Engineer: The target is bacterial aspartate 1-decarboxylase: MLIKVLRAKLHRARVTDANVDYVGSITLDPDLYEHVGLLPGEAVLVADITNGQRFETYVLRGARGSRTVCVNGAAARLVRPGDVLIVMGFGYVTPDEATTLVPRIAVLDEGNDIVRDLEERPGETAG

The starting minibinder is: GLTDGFNDEDKELLKKMMDIFDESKNKHQNATNALRLAQELGVSDEQFDKFFAVFEELYKRRNQ

All structures and binding effects here are computed predictions rather than measurements, so experiments might show something different.

In the first trial, what does changing the binder's arginine 36 to phenylalanine do?

Analyst: It is predicted to weaken binding. Arg36, on the second helix, rests against the target's Tyr22. A phenyl ring could in principle stack there, but the variant has no reliable placement on the target. Arginine's reach or charge may matter.

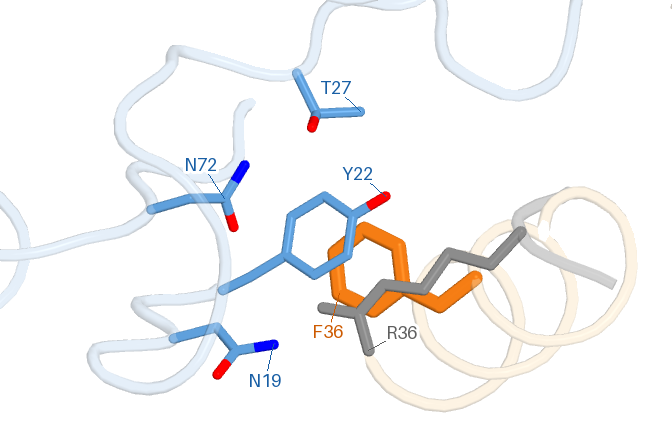
Arginine 36 to phenylalanine near target Tyr22, with the old side chain gray, the new one orange and target residues blue. Each close-up shows one of several predicted models, with close polar atoms joined by dashes; the description keeps to bonds found in a majority of the models.

Engineer: What about arginine 36 to tyrosine?

Analyst: This is also a poorer predicted binder than the start, and its position is uncertain. Adding a hydroxyl to the ring is not enough, suggesting that target Tyr22 prefers a flexible, positive neighbour.

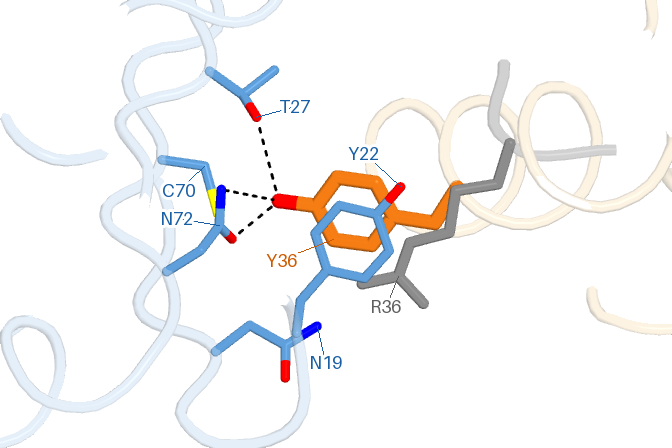
Arginine 36 to tyrosine, with target Asn19, Tyr22 and Asn72.

Engineer: And glutamine 39 to aspartate, further along that helix?

Analyst: Predicted binding weakens. Gln39 only grazes target Tyr22. Aspartate is shorter and negative, but with no dependable arrangement for the variant, the contacts don't explain the loss.

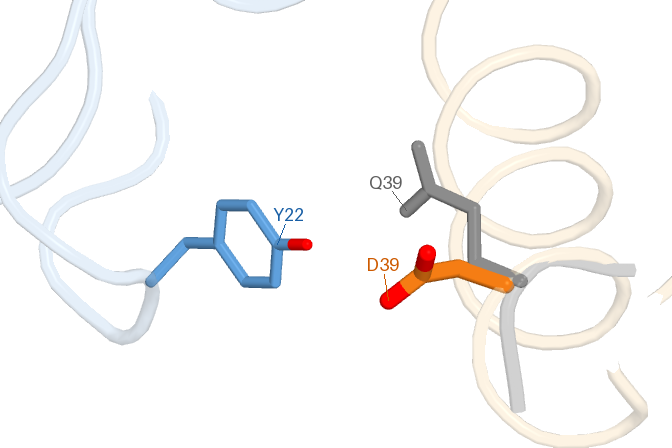
Glutamine 39 to aspartate beside target Tyr22, overlaid on the earlier design's pose.

Engineer: How does asparagine 26 to histidine fare, in the binder's loop?

Analyst: It is expected to bind more weakly than the start. Asn26 lightly brushes target Thr16. A bulkier ring may fit this edge poorly, though the modelled complex is too uncertain to show that.

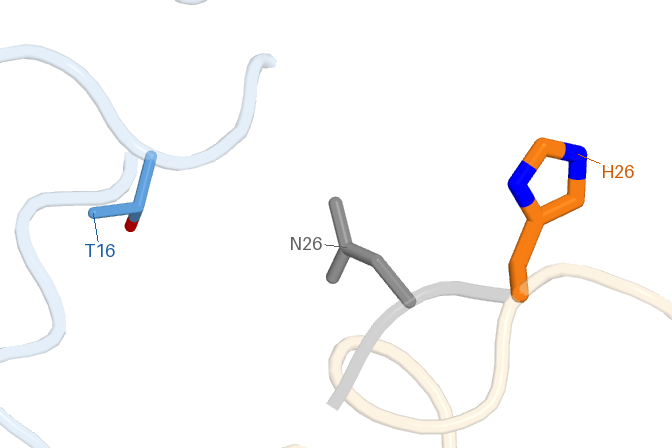
Asparagine 26 to histidine near target Thr16, overlaid on the earlier pose.

Engineer: Suppose histidine 28 to threonine comes together with arginine 36 to tyrosine?

Analyst: The pair is predicted to weaken binding. His28, on the second helix, lies against target Thr16 and Thr68 and hydrogen-bonds to the latter. Threonine may not reach as far, but the variant's placement is unclear. Tyr36 is already unfavorable alone, so the share due to Thr28 is unknown.

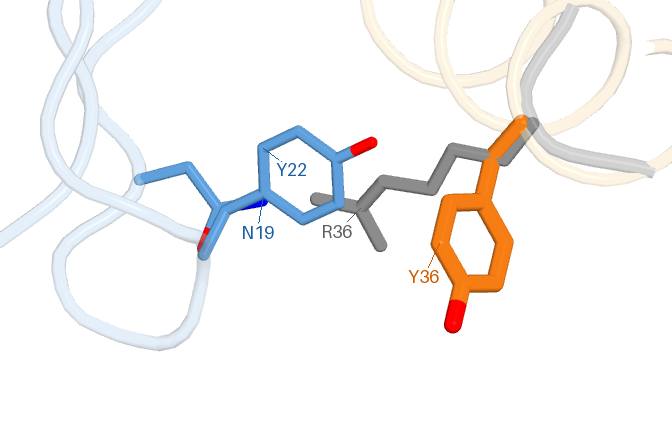
Arginine 36 to tyrosine near target Asn19 and Tyr22, with the variant superimposed on the earlier pose.

Engineer: On the third helix, what happens with aspartate 49 to phenylalanine?

Analyst: That gives a poorer predicted binder than the start. Asp49 forms salt bridges with target Arg61 and Arg64. An uncharged ring cannot make them, which probably explains why no convincing complex emerges.

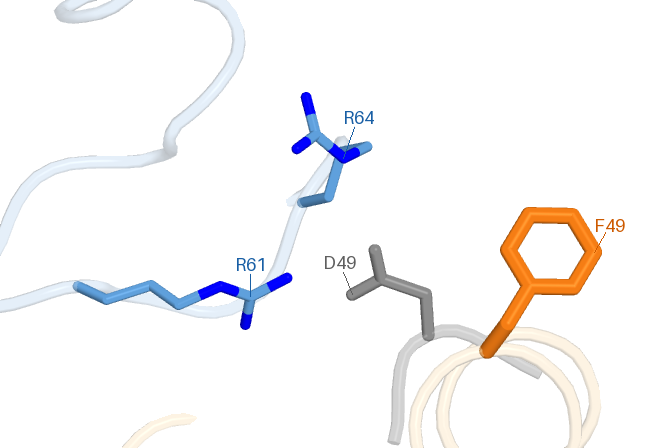
Aspartate 49 to phenylalanine with target Arg61 and Arg64, overlaid on the earlier pose.

Engineer: What about alanine 31 to isoleucine plus leucine 35 to phenylalanine, both on the second helix?

Analyst: Together they weaken predicted binding. Ala31 just reaches target Ala63, while Leu35 sits against target Gly62. Enlarging both might crowd this target loop, but the resulting geometry is uncertain and neither substitution can be singled out.

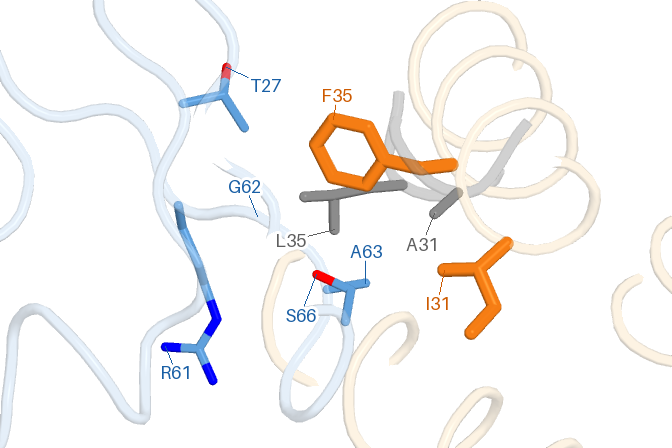
Alanine 31 to isoleucine and leucine 35 to phenylalanine, near target Arg61, Gly62 and Ala63.

Engineer: And histidine 28 to glycine?

Analyst: Binding is predicted to weaken relative to the start. Glycine removes the ring that meets target Thr16 and Thr68, and it can also loosen a helix. Either could account for the variant lacking a clear binding position.

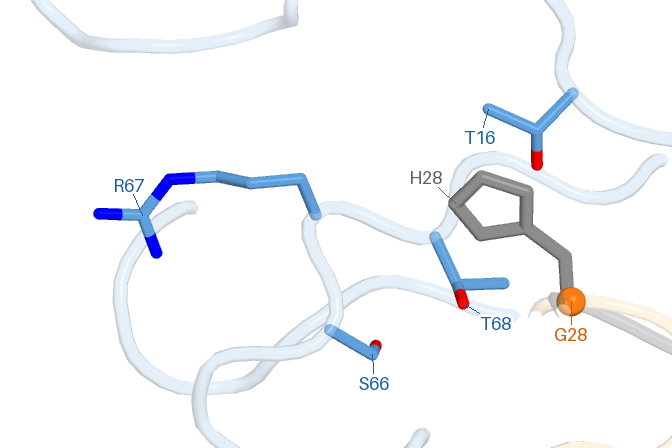
Histidine 28 to glycine near target Thr16 and Thr68, superimposed on the earlier pose.

Engineer: How about histidine 28 to asparagine with glutamine 29 to tyrosine?

Analyst: It is a poorer predicted binder, so the start remains the current lead. The binder's His28 and Gln29 hydrogen-bond to target Thr68 and Asp17, respectively. Both replacements can form hydrogen bonds, but their shapes may not suit these partners. The new contacts are unresolved, and the two effects can't be separated.

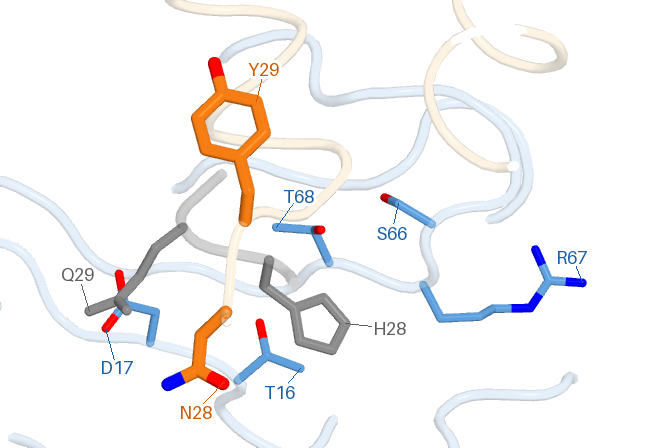
Histidine 28 to asparagine and glutamine 29 to tyrosine near target Thr16, Asp17 and Thr68, overlaid on the earlier pose.

Engineer: What does glutamate 56 to arginine do, on the third helix?

Analyst: It is predicted to strengthen binding. Glu56 makes no lasting contact with the target, whereas the longer Arg56 reaches target Gly65. Glycine leaves its backbone accessible, so the gain plausibly comes from a long side chain lying against it. This variant becomes the current lead.

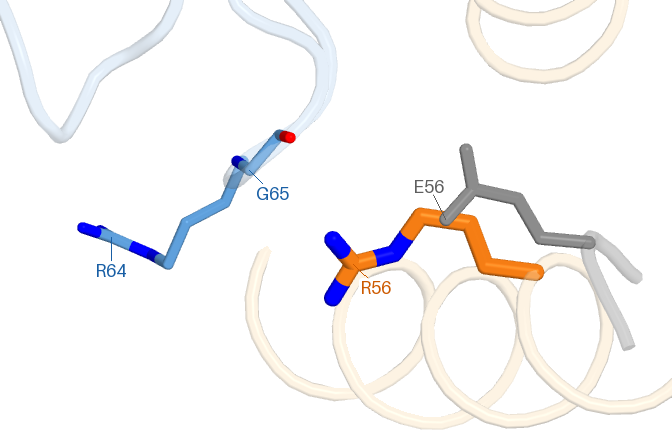
Glutamate 56 to arginine beside target Arg64 and Gly65.

Engineer: With Arg56 carried forward, how does histidine 28 to methionine compare?

Analyst: Predicted binding is far weaker. In the current lead, His28 touches target Thr16 and Arg67 and hydrogen-bonds to Thr68 and the backbone of Ser66. The variant cannot be placed reliably, perhaps because methionine supplies bulk without histidine's polar nitrogens.

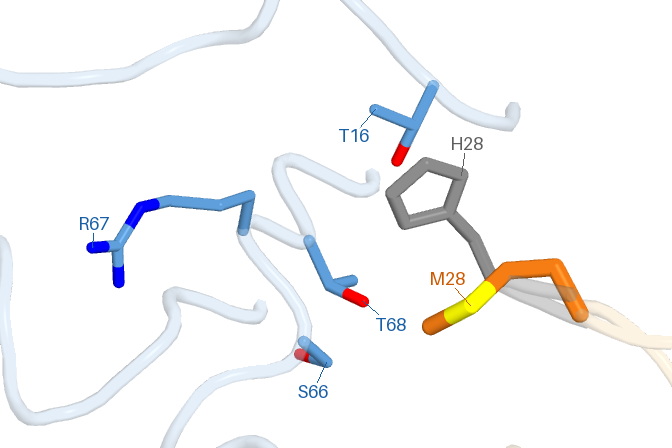
Histidine 28 to methionine among target Thr16, Ser66, Arg67 and Thr68, overlaid on the earlier pose.

Engineer: And histidine 28 to glycine, now alongside Arg56?

Analyst: That is a far poorer predicted binder than the current lead. With no side chain to engage the target loop from Ser66 to Thr68, it again has no well-defined placement. Arg56 apparently cannot compensate.

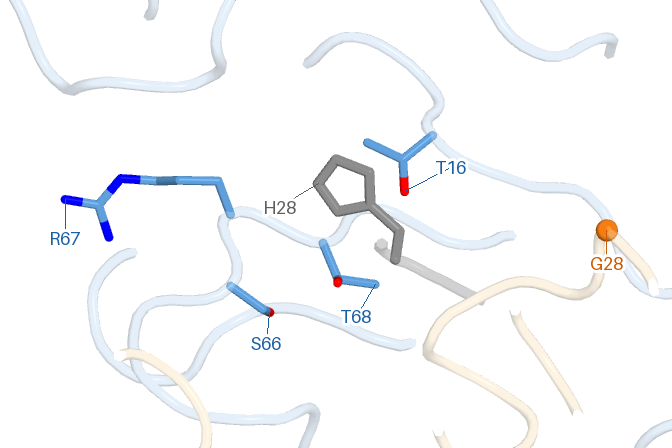
Histidine 28 to glycine near target Ser66, Arg67 and Thr68, superimposed on the earlier pose.

Engineer: What comes of leucine 35 to tyrosine?

Analyst: The result is a better predicted binder. Leu35 contacts target Gly62, and Tyr35 keeps that contact while extending to target Arg61. A flat ring can lie along both exposed backbone and an arginine side chain, which may explain the gain. Tyr35 joins Arg56 in the current lead.

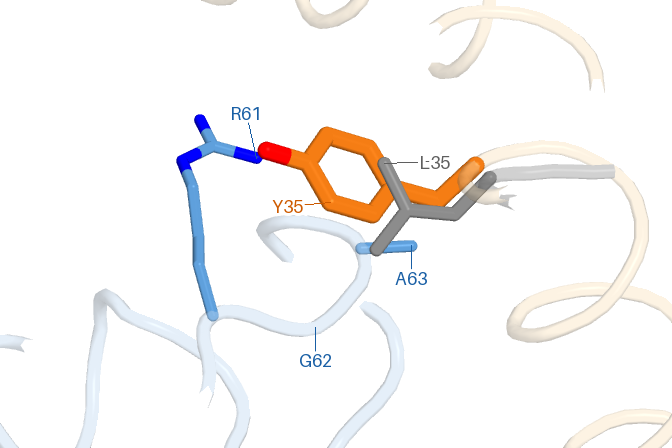
Leucine 35 to tyrosine with target Arg61, Gly62 and Ala63.

Engineer: From there, what about histidine 28 to aspartate?

Analyst: It is predicted to weaken binding greatly. His28 nestles against target Thr16, Arg67 and Thr68, still hydrogen-bonding to Thr68 and the Ser66 backbone. Aspartate yields no trustworthy complex despite the nearby arginine, suggesting that polarity cannot replace the ring's shape and ability to donate hydrogen bonds.

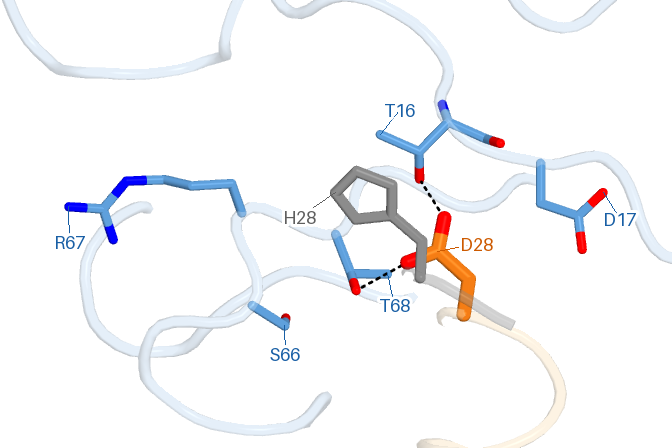
Histidine 28 to aspartate among target Thr16, Ser66, Arg67 and Thr68.

Engineer: How does arginine 56 to valine fare?

Analyst: Modelled binding weakens, so Arg56 stays. Valine loses the contact with target Gly65, and the hydrogen bond from binder His28 to target Thr68 also disappears. Neither valine nor glutamate engages the target steadily, consistent with this position needing reach.

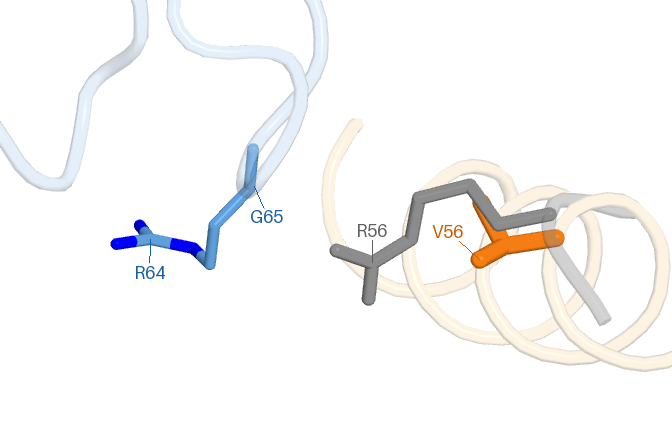
Arginine 56 to valine beside target Arg64 and Gly65.

Engineer: And asparagine 26 to serine together with phenylalanine 51 to valine?

Analyst: This is a far better predicted binder, and both substitutions are kept. Asn26 skims target Thr16, while Ser26 skims target Asp17. On the binder's third helix, neither Phe51 nor Val51 touches the target consistently. Meanwhile, binder His28 loses its contact with target Arg67 and its hydrogen bond to Thr68, and binder Gln29 loses its hydrogen bond to target Asp17. The contacts therefore don't explain the gain. The binder's own loop or helix packing may adjust, but neither substitution can be credited alone.

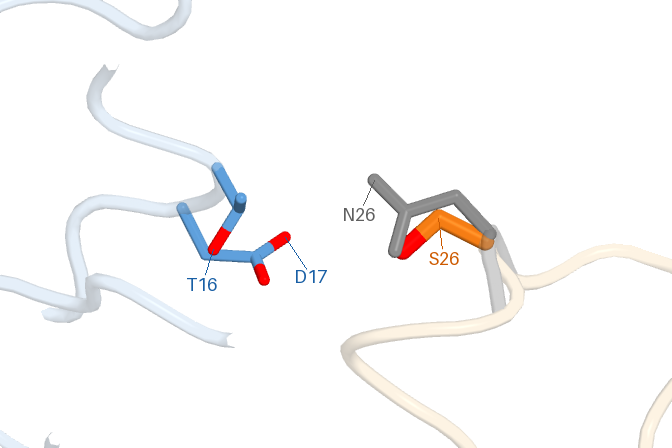
Asparagine 26 to serine near target Thr16 and Asp17.

Engineer: Which design ranks best overall?

Analyst: The one carrying Ser26, Tyr35, Val51 and Arg56. It is a far better predicted binder than the start, with a confidently modelled interface.

Its sequence is: GLTDGFNDEDKELLKKMMDIFDESKSKHQNATNAYRLAQELGVSDEQFDKVFAVFRELYKRRNQ

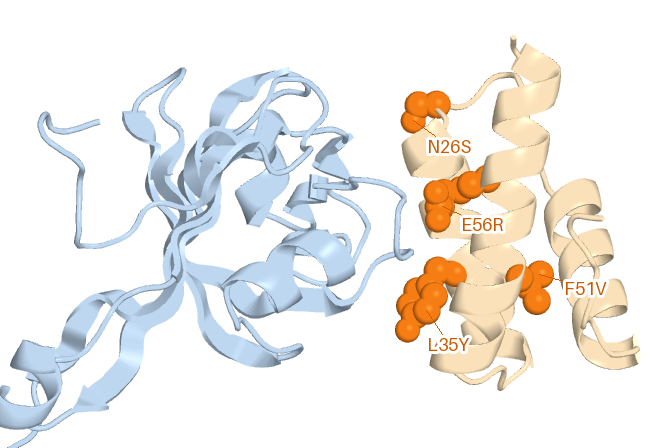
The whole final complex, with the target pale blue, the binder pale orange and side chains that differ from the start as orange spheres.

Engineer: So what does this target want from a binder?

Analyst: The predictions favor close cover of the target's stretch from Arg61 to Thr68. On the binder's second helix, they favor His28, which meets target Thr16 and hydrogen-bonds to the Ser66 backbone. Its bond to Thr68 appears dispensable. Tyr35 provides a broad ring over target Arg61 and Gly62, and Arg36 a long, positive side chain against target Tyr22.

On the third helix, acidic Asp45 pairs with target Arg61, and Asp49 with both Arg61 and Arg64. The binder's aromatic Phe48 and Phe52 cover target Ala63, with Phe52 also meeting Arg64 and Ser66, although no trial varies positions 45, 48 or 52. Arg56 supplies the length to reach target Gly65. Ser26 and Val51 are favored as a pair, for unclear reasons.

The predictions argue most strongly against replacing His28. They also disfavor phenylalanine or tyrosine at 36, phenylalanine at 49, aspartate at 39, histidine at 26, valine or glutamate at 56, and Ile31 combined with Phe35.